The target is an anti-sigma factor antagonist from Hyphomicrobiales.

Target sequence: MPKVVKIPGDMDAASMADLKTMFENLGSSSQDVVLDLSEVDFMDSSGVGGIVFLYKRLRVNGFKLRLSGAQGQVLQLLTHLRLSDLIDGGTP

Starting binder sequence: PTLVEQAQQAFERFLEGPENTEEAVLAFYNTAERVVRELKASPGFDPNDPDSIEVFLFRDLARYFVREAAAANQ

Here is the predicted structure of the unmutated complex.
Amino acid sequence: MPKVVKIPGDMDAASMADLKTMFENLGSSSQDVVLDLSEVDFMDSSGVGGIVFLYKRLRVNGFKLRLSGAQGQVLQLLTHLRLSDLIDGGTP
Amino acid sequence: PTLVEQAQQAFERFLEGPENTEEAVLAFYNTAERVVRELKASPGFDPNDPDSIEVFLFRDLARYFVREAAAANQ
């Protein structure tokens, strides 16, 4: 039932310019979303900003955001920012 | 609290909010920029120190949200 979206590459300032429309559309979804980050090797603040935007937009609509497959630098980044805990532990 | 902790707490407060109001974005931004300024003024400042890297990450994140808020401004 959740919409699973695989992110095809890095989540940095250049990539997020292309992904912004997709995240805006996902934020308007009437269902839970799972971002599959298994192919994301690098993420910076622009990528994190997109995730926070999506999380809050879905939460307002009564739906959840989950992150799956994060590894390496991406996992460490999300853990340092406590973002994986807040997203996974948050309930609407 | 340490400078890193101040930046972390500002982000946590910002994230807990239901929406990214201008007031919330500016509160996070002002704290993040102040923390960077104080860090750079600290004796023995090392930009490659893990704490410095983390503080710069929060500043970059706060700047992202300021740009997003400015783009959405009515």
């Amino acid at each position: 039932m959740p919409k699973v979206v695989k992110i095809p590459g890095d989540m940095d300032a250049a990539s997020m310019a292309d992904l912004k429309t997709m995240f805006e559309n996902l934020g308007s979804s009437s269902q839970d979303v799972v971002l599959d980050l298994s192919e994301v090797d690098f993420m910076d603040s622009s990528g994190v900003g997109g995730i926070v935007f999506l999380y809050k937009r879905l939460r307002v609509n009564g739906f959840k955001l989950r992150l799956s497959g994060a590894q390496g630098q991406v996992l460490q980044l999300l853990t340092h920012l406590r973002l994986s805990d807040l997203i996974d532990g948050g309930t609407p | 609290p340490t400078l890193v902790e101040q930046a972390q707490q500002a982000f946590e407060r910002f994230l807990e909010g239901p929406e990214n109001t201008e007031e919330a974005v500016l509160a996070f931004y002002n704290t993040a920029e102040r923390v960077v300024r104080e860090l750079k003024a600290s004796p023995g400042f090392d930009p490659n120190d893990p704490d410095s890297i983390e503080v710069f990450l929060f500043r970059d994140l706060a700047r992202y949200f300021v740009r997003e808020a400015a783009a959405a401004n009515q």

None of these binders has been made or assayed, so every structure and every effect on binding is a prediction.

The first design changes leucine 57 to valine in the binder's third helix. Leu57 rests against target Leu77 and Leu81 and has a backbone hydrogen bond with target Ser45. The design ranks about level with the starting binder, which remains the reference. Val57 loses the hydrogen bond but still reaches both leucines, suggesting that a smaller aliphatic side chain can serve this patch.

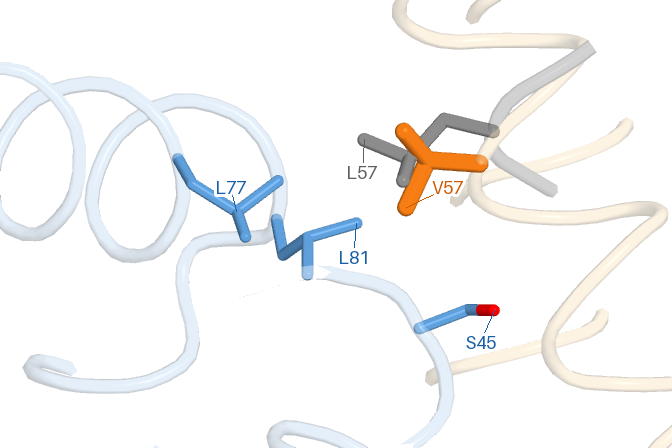
Leucine 57 to valine, with the old side chain in gray, the new one in orange, and target Ser45, Leu77 and Leu81 in blue. Only one of the repeated predictions is pictured each time, with dashes for its possible hydrogen bonds; the discussion ignores those that don't recur across predictions.

The next design changes proline 50 to aspartate at the start of helix 3, where Pro50 has no lasting contact with the target. It comes out ahead in the prediction and becomes the reference. Asp50 makes no steady contact either, but binder Glu54 gains a hydrogen bond to target His80 and binder Tyr64 meets target Ser45, while binder Glu68 loses its salt bridge to target Lys20. The benefit seems indirect, perhaps from a shift in how the helix sits.

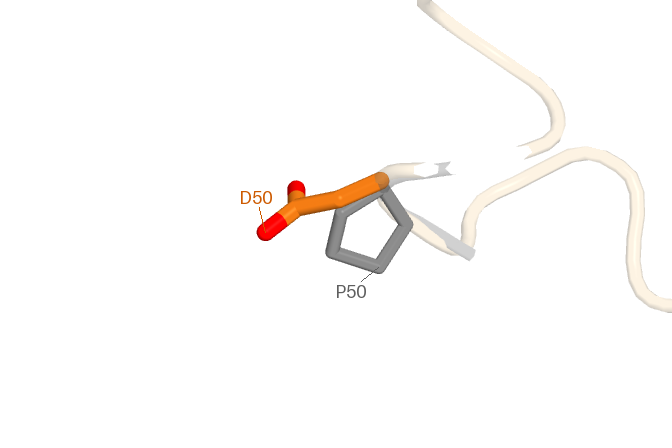
Proline 50 to aspartate, with the old binder overlaid on the new pose and no target residue near enough to draw.

Leucine 15 to aspartate, in helix 1, is paired with leucine 57 to isoleucine. Leu15 lies against target Val52 and Tyr55 and has a backbone hydrogen bond with Arg59, while Leu57 now touches target Leu77 and His80. The pair is predicted to diminish binding sharply, and the model finds no reliable placement for the binder. Since position 57 tolerates valine, the likelier cause is a charge forced against nonpolar surface at position 15, though neither change is tested alone.

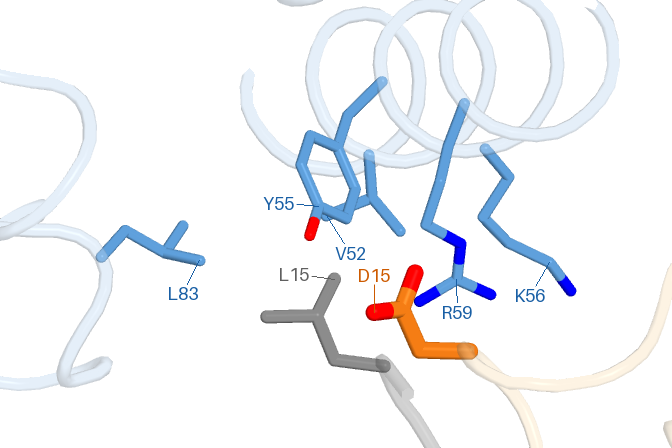
Leucine 15 to aspartate, with target Val52, Tyr55, Lys56, Arg59 and Leu83.

Another design changes glutamate 16 to phenylalanine at the end of helix 1 and tyrosine 64 to histidine in helix 3. Glu16 has only a backbone hydrogen bond to target Arg59, and Tyr64 covers target Ser45, Ser46 and Gly49. This design ranks far higher, and both changes enter the reference. Phe16 keeps the backbone bond and adds packing against target Tyr55 and Leu86, while His64 sits on the two serines. Binder Leu15 also reaches target Leu83, and a backbone bond to target Lys56 passes from binder Gly17 to Pro18. The gain could come from the added nonpolar contact, from a smaller polar ring suiting the serines, or from both.

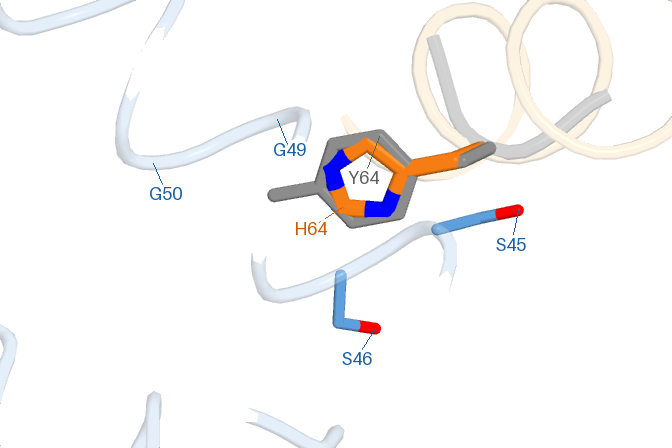
Tyrosine 64 to histidine, with target Ser45, Ser46, Gly49 and Gly50.

Phenylalanine 14 to glycine, in helix 1, comes with leucine 61 to methionine, in helix 3. Phe14 bonds to target Lys56 through its backbone, and Leu61 touches target Val48. Together they are expected to reduce affinity greatly, and no convincing complex emerges. Glycine may loosen the helix and remove packing within the binder, or flexible methionine may fit less snugly than leucine. The two effects cannot be separated here.

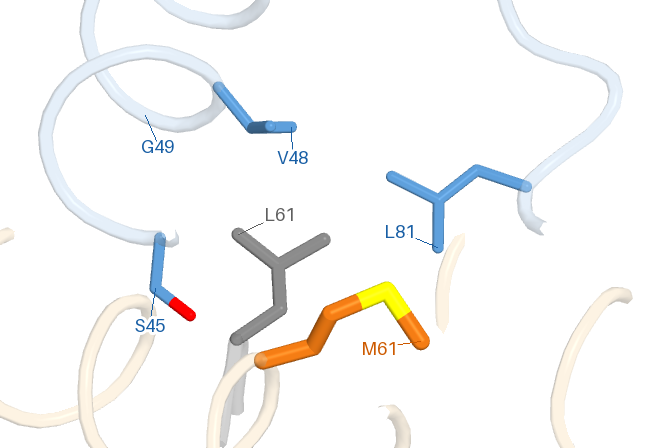
Leucine 61 to methionine, overlaid on the earlier design's pose, with target Ser45, Val48, Gly49 and Leu81.

In the loop after helix 1, glutamate 19 to aspartate shortens a side chain that forms a salt bridge with target Arg57. Predicted binding is essentially unchanged, and the reference stays. Asp19 gives up the bridge and only grazes target Lys56 and Val60, so that ion pair probably contributes little.

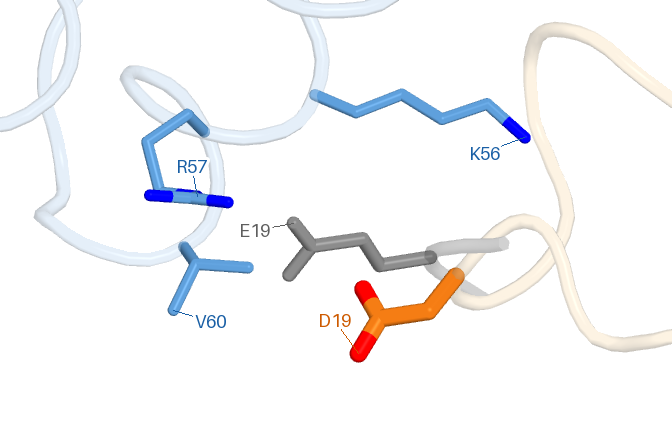
Glutamate 19 to aspartate, with target Lys56, Arg57 and Val60.

Isoleucine 53 to arginine alters a helix 3 residue that just brushes target His80. By the model, this design is less likely to bind, and it is set aside. Arg53 finds no steady partner, although binder Leu57 gains contact with target Leu81. The contacts do not clearly explain the decline.

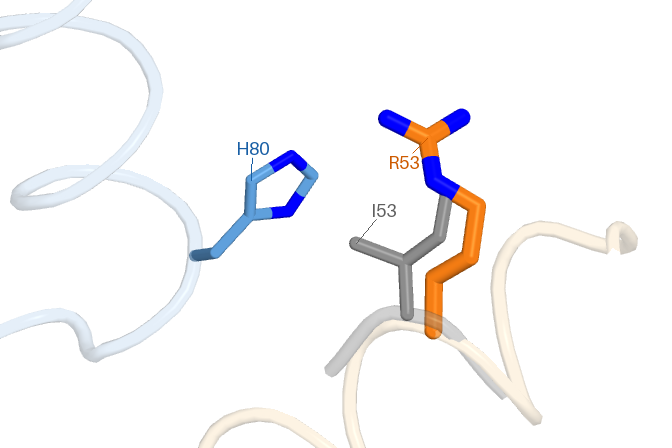
Isoleucine 53 to arginine, with target His80.

The next design combines glycine 17 to glutamate, in the loop, with leucine 61 to arginine. Gly17 has a backbone hydrogen bond to target Arg59, and Leu61 sits against target Val48. It falls far behind the reference in the prediction, with no dependable bound arrangement. A long, charged arginine facing a hydrophobic part of the target is a plausible cause, though this pair alone does not establish it.

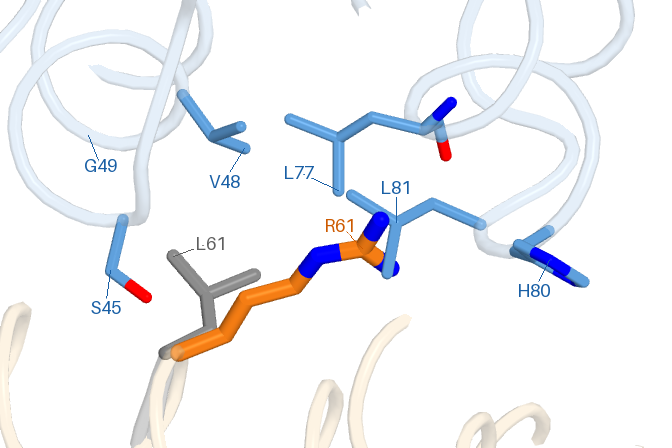
Leucine 61 to arginine, overlaid on the earlier design's pose, with target Ser45, Val48, Gly49, Leu77, His80 and Leu81.

Histidine 64 to phenylalanine replaces the ring lying on target Ser45 and Ser46. The design ranks much lower, so His64 stays. Phe64 touches target Ser46 and Gly49 but leaves Ser45. Histidine is compact and polar, which probably suits the serine hydroxyls better than a purely hydrocarbon ring does. This supports a role for His64 in the earlier paired gain, without directly comparing it with tyrosine.

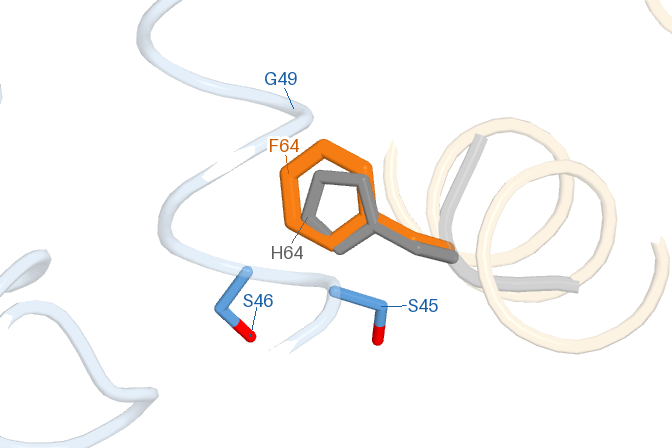
Histidine 64 to phenylalanine, with target Ser45, Ser46 and Gly49.

Glutamate 54 to serine changes a helix 3 residue that both leans on target His80 and hydrogen bonds to it. The change is expected to enhance affinity, and the design becomes the reference. Ser54 keeps a hydrogen bond without the packing, and binder Asp50 now settles against target His80. A short polar side chain may leave the histidine room to approach the start of the helix.

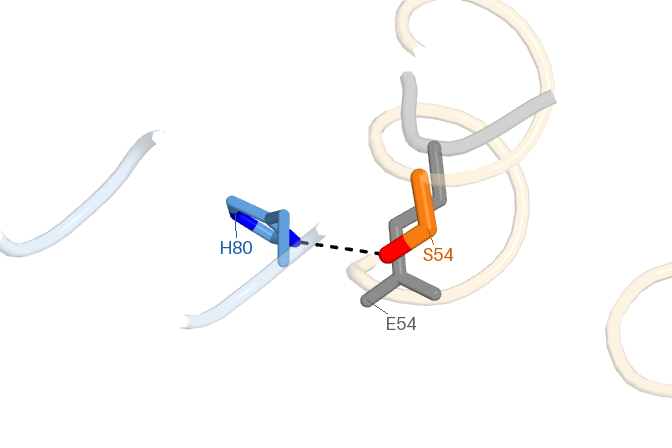
Glutamate 54 to serine, with target His80.

In helix 1, glutamine 8 to asparagine trims a side chain that rests on target Arg82. The prediction hardly moves, and the reference keeps Gln8. Asn8 makes only glancing contact with target Leu81 and Arg82, which suggests that close packing at this position is dispensable.

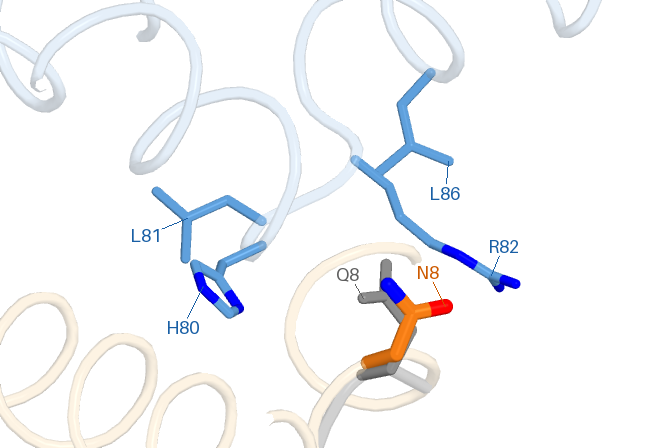
Glutamine 8 to asparagine, with target His80, Leu81, Arg82 and Leu86.

Phenylalanine 14 to aspartate is tried alone. The only steady link from Phe14 to the target is its backbone hydrogen bond with Lys56. The model finds this design far less likely to bind and cannot settle on a pose. Aspartate could offer the same backbone bond, so the ring probably matters for holding the binder's helix and loop in shape. That reading also fits the design containing Gly14.

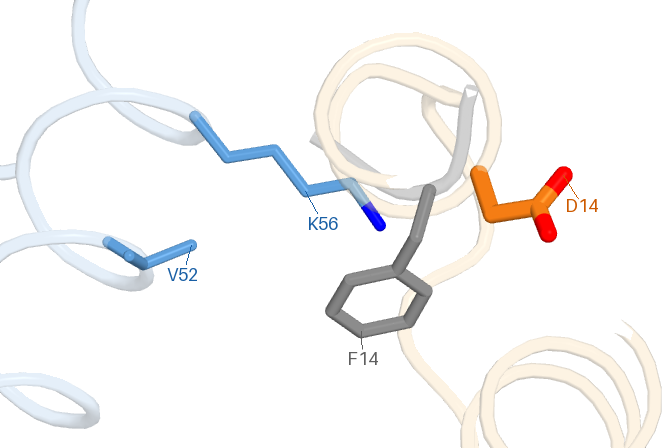
Phenylalanine 14 to aspartate, with target Val52 and Lys56.

Phenylalanine 16 to tryptophan is combined with serine 54 to tyrosine. In the reference, Phe16 touches target Tyr55, Leu86 and Gly90 and bonds through its backbone to Arg59, while Ser54 hydrogen bonds to target His80. The design comes out far behind in the prediction. Trp16 keeps target Tyr55 and Arg59 but trades Leu86 and Gly90 for Asp85, and Tyr54 both bonds to and presses on His80. Binder Phe11, Glu12 and Leu15 all lose target Leu86. The extra bulk may push helix 1 off that leucine, but either change could be responsible.

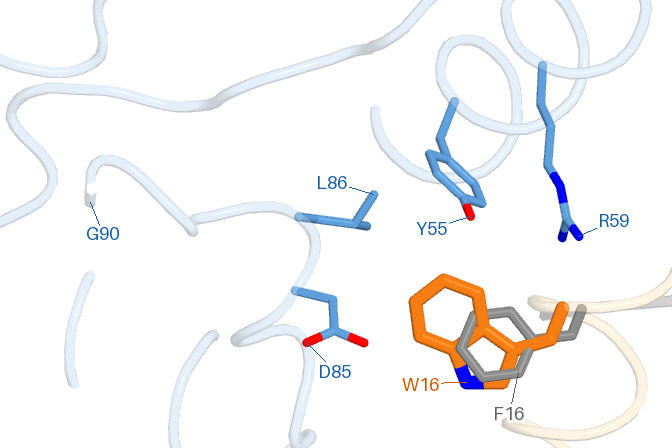
Phenylalanine 16 to tryptophan, with target Tyr55, Arg59, Asp85, Leu86 and Gly90.

Leucine 57 to aspartate changes the side chain lying against target Leu77 and His80. It is predicted to diminish binding severely, leaving no trustworthy model of the complex. Aspartate is close to leucine in shape, but burying its charge is costly. Together with the neutral valine result, this points to a need for nonpolar character here.

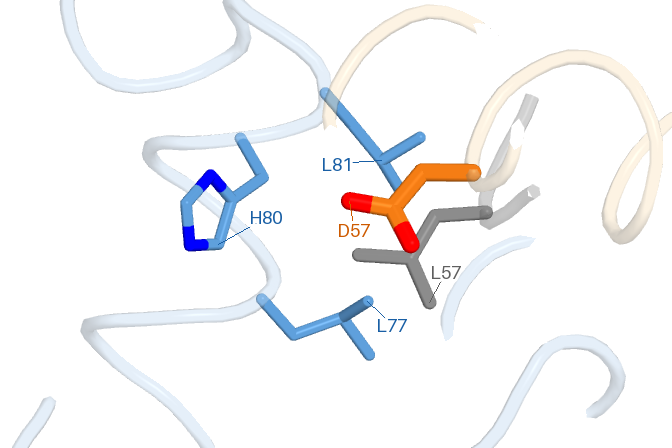
Leucine 57 to aspartate, with target Leu77, His80 and Leu81.

The following design changes phenylalanine 16 to glutamate, its starting identity, and glycine 17 to glutamate. Phe16 contacts target Tyr55, Leu86 and Gly90, and both old residues have backbone bonds to target Arg59. The pair is predicted to boost binding and is carried into the reference. Glu16 retains only the backbone bond, and the backbone of Glu17 bonds to target Lys56. Neither forms a steady salt bridge, so the contacts leave the gain unexplained, though added negative charge near these basic residues may help. The result suggests that Phe16 is dispensable, and that Arg61 is the main liability in the earlier design containing Glu17.

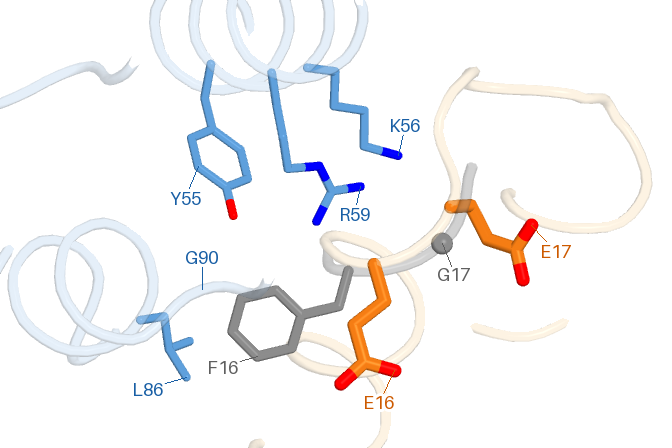
Phenylalanine 16 to glutamate and glycine 17 to glutamate, with target Tyr55, Lys56, Arg59, Leu86 and Gly90.

Leucine 57 to phenylalanine is paired with phenylalanine 65 to valine, both in helix 3. Leu57 meets target Leu77 and His80, and Phe65 lies over target Gly49 and Val52. This design ranks far lower than the reference. Phe57 spreads across target Asp44, Ser45, Val48, Leu77 and Leu81, whereas Val65 has no stable contact. Binder Gln8 gains a hydrogen bond to the backbone of target Leu81, but binder Asp50 and Ile53 lose target His80, and binder His64 loses target Ser45. The larger ring may displace the helix, valine may be too short to reach the surface at Gly49, or both.

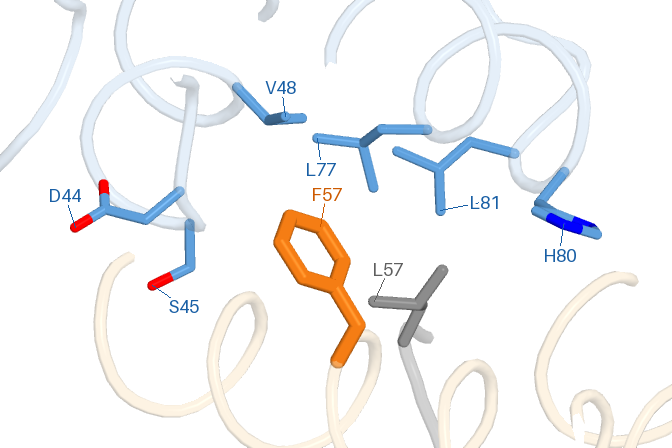
Leucine 57 to phenylalanine, with target Asp44, Ser45, Val48, Leu77, His80 and Leu81.

Glutamate 17 to alanine changes the loop residue whose backbone bonds to target Lys56. Expected affinity is about the same, and the reference stands. Ala17 makes backbone bonds to both target Lys56 and Arg59. This position appears to work through its main chain, so its charge is unlikely to explain the earlier gain by itself.

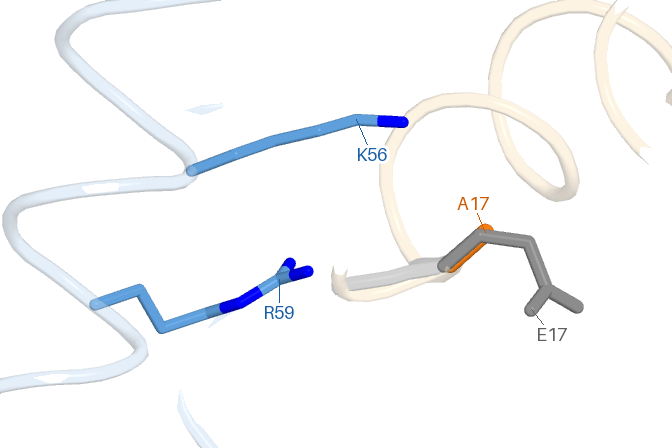
Glutamate 17 to alanine, with target Lys56 and Arg59.

The best design overall carries proline 50 to aspartate, tyrosine 64 to histidine, glutamate 54 to serine and glycine 17 to glutamate, with position 16 back at glutamate. It ranks far higher than the starting binder, and its interface is predicted with confidence.

Its sequence: PTLVEQAQQAFERFLEEPENTEEAVLAFYNTAERVVRELKASPGFDPNDDDSISVFLFRDLARHFVREAAAANQ

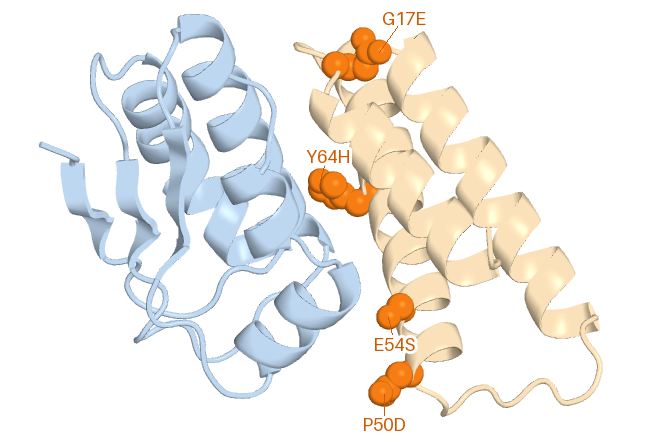
The whole final complex, with the target in pale blue, the binder in pale orange and the side chains that differ from the start as orange spheres.

The predictions favor a binder that covers the target's hydrophobic surface with two helices. From helix 1, Phe11 and Leu15 together cover target Val52, Tyr55, Leu83 and Leu86. From helix 3, Leu57 meets target Leu77, Phe58 meets Leu81, Leu61 meets Val48, and Phe65 meets Gly49 and Val52. Aliphatic side chains are favored at binder positions 15, 57 and 61, with the most direct evidence at 57. The case for aromatic rings at 11, 58 and 65 rests mainly on their modelled contacts. Binder Phe14 is also worth keeping, probably as structural support.

Around that core, the predictions favor compact polar residues: histidine at binder position 64 against target Ser45 and Ser46, and serine at 54 beside target His80, flanked by binder Asp50 and Ile53. Target Lys56 and Arg59 are met largely by the backbone at the end of helix 1 and in the following loop, with binder Asn20 also bonding to Lys56. Binder positions 8, 17 and 19 show some tolerance for change.

The predictions argue against aspartate at binder positions 14 and 57, arginine at 53 and phenylalanine at 64. On the less certain evidence of paired changes, they also discourage charge at 15 or 61, glycine at 14 with methionine at 61, bulkier rings at 16 and 54 together, and enlarging 57 while shrinking 65.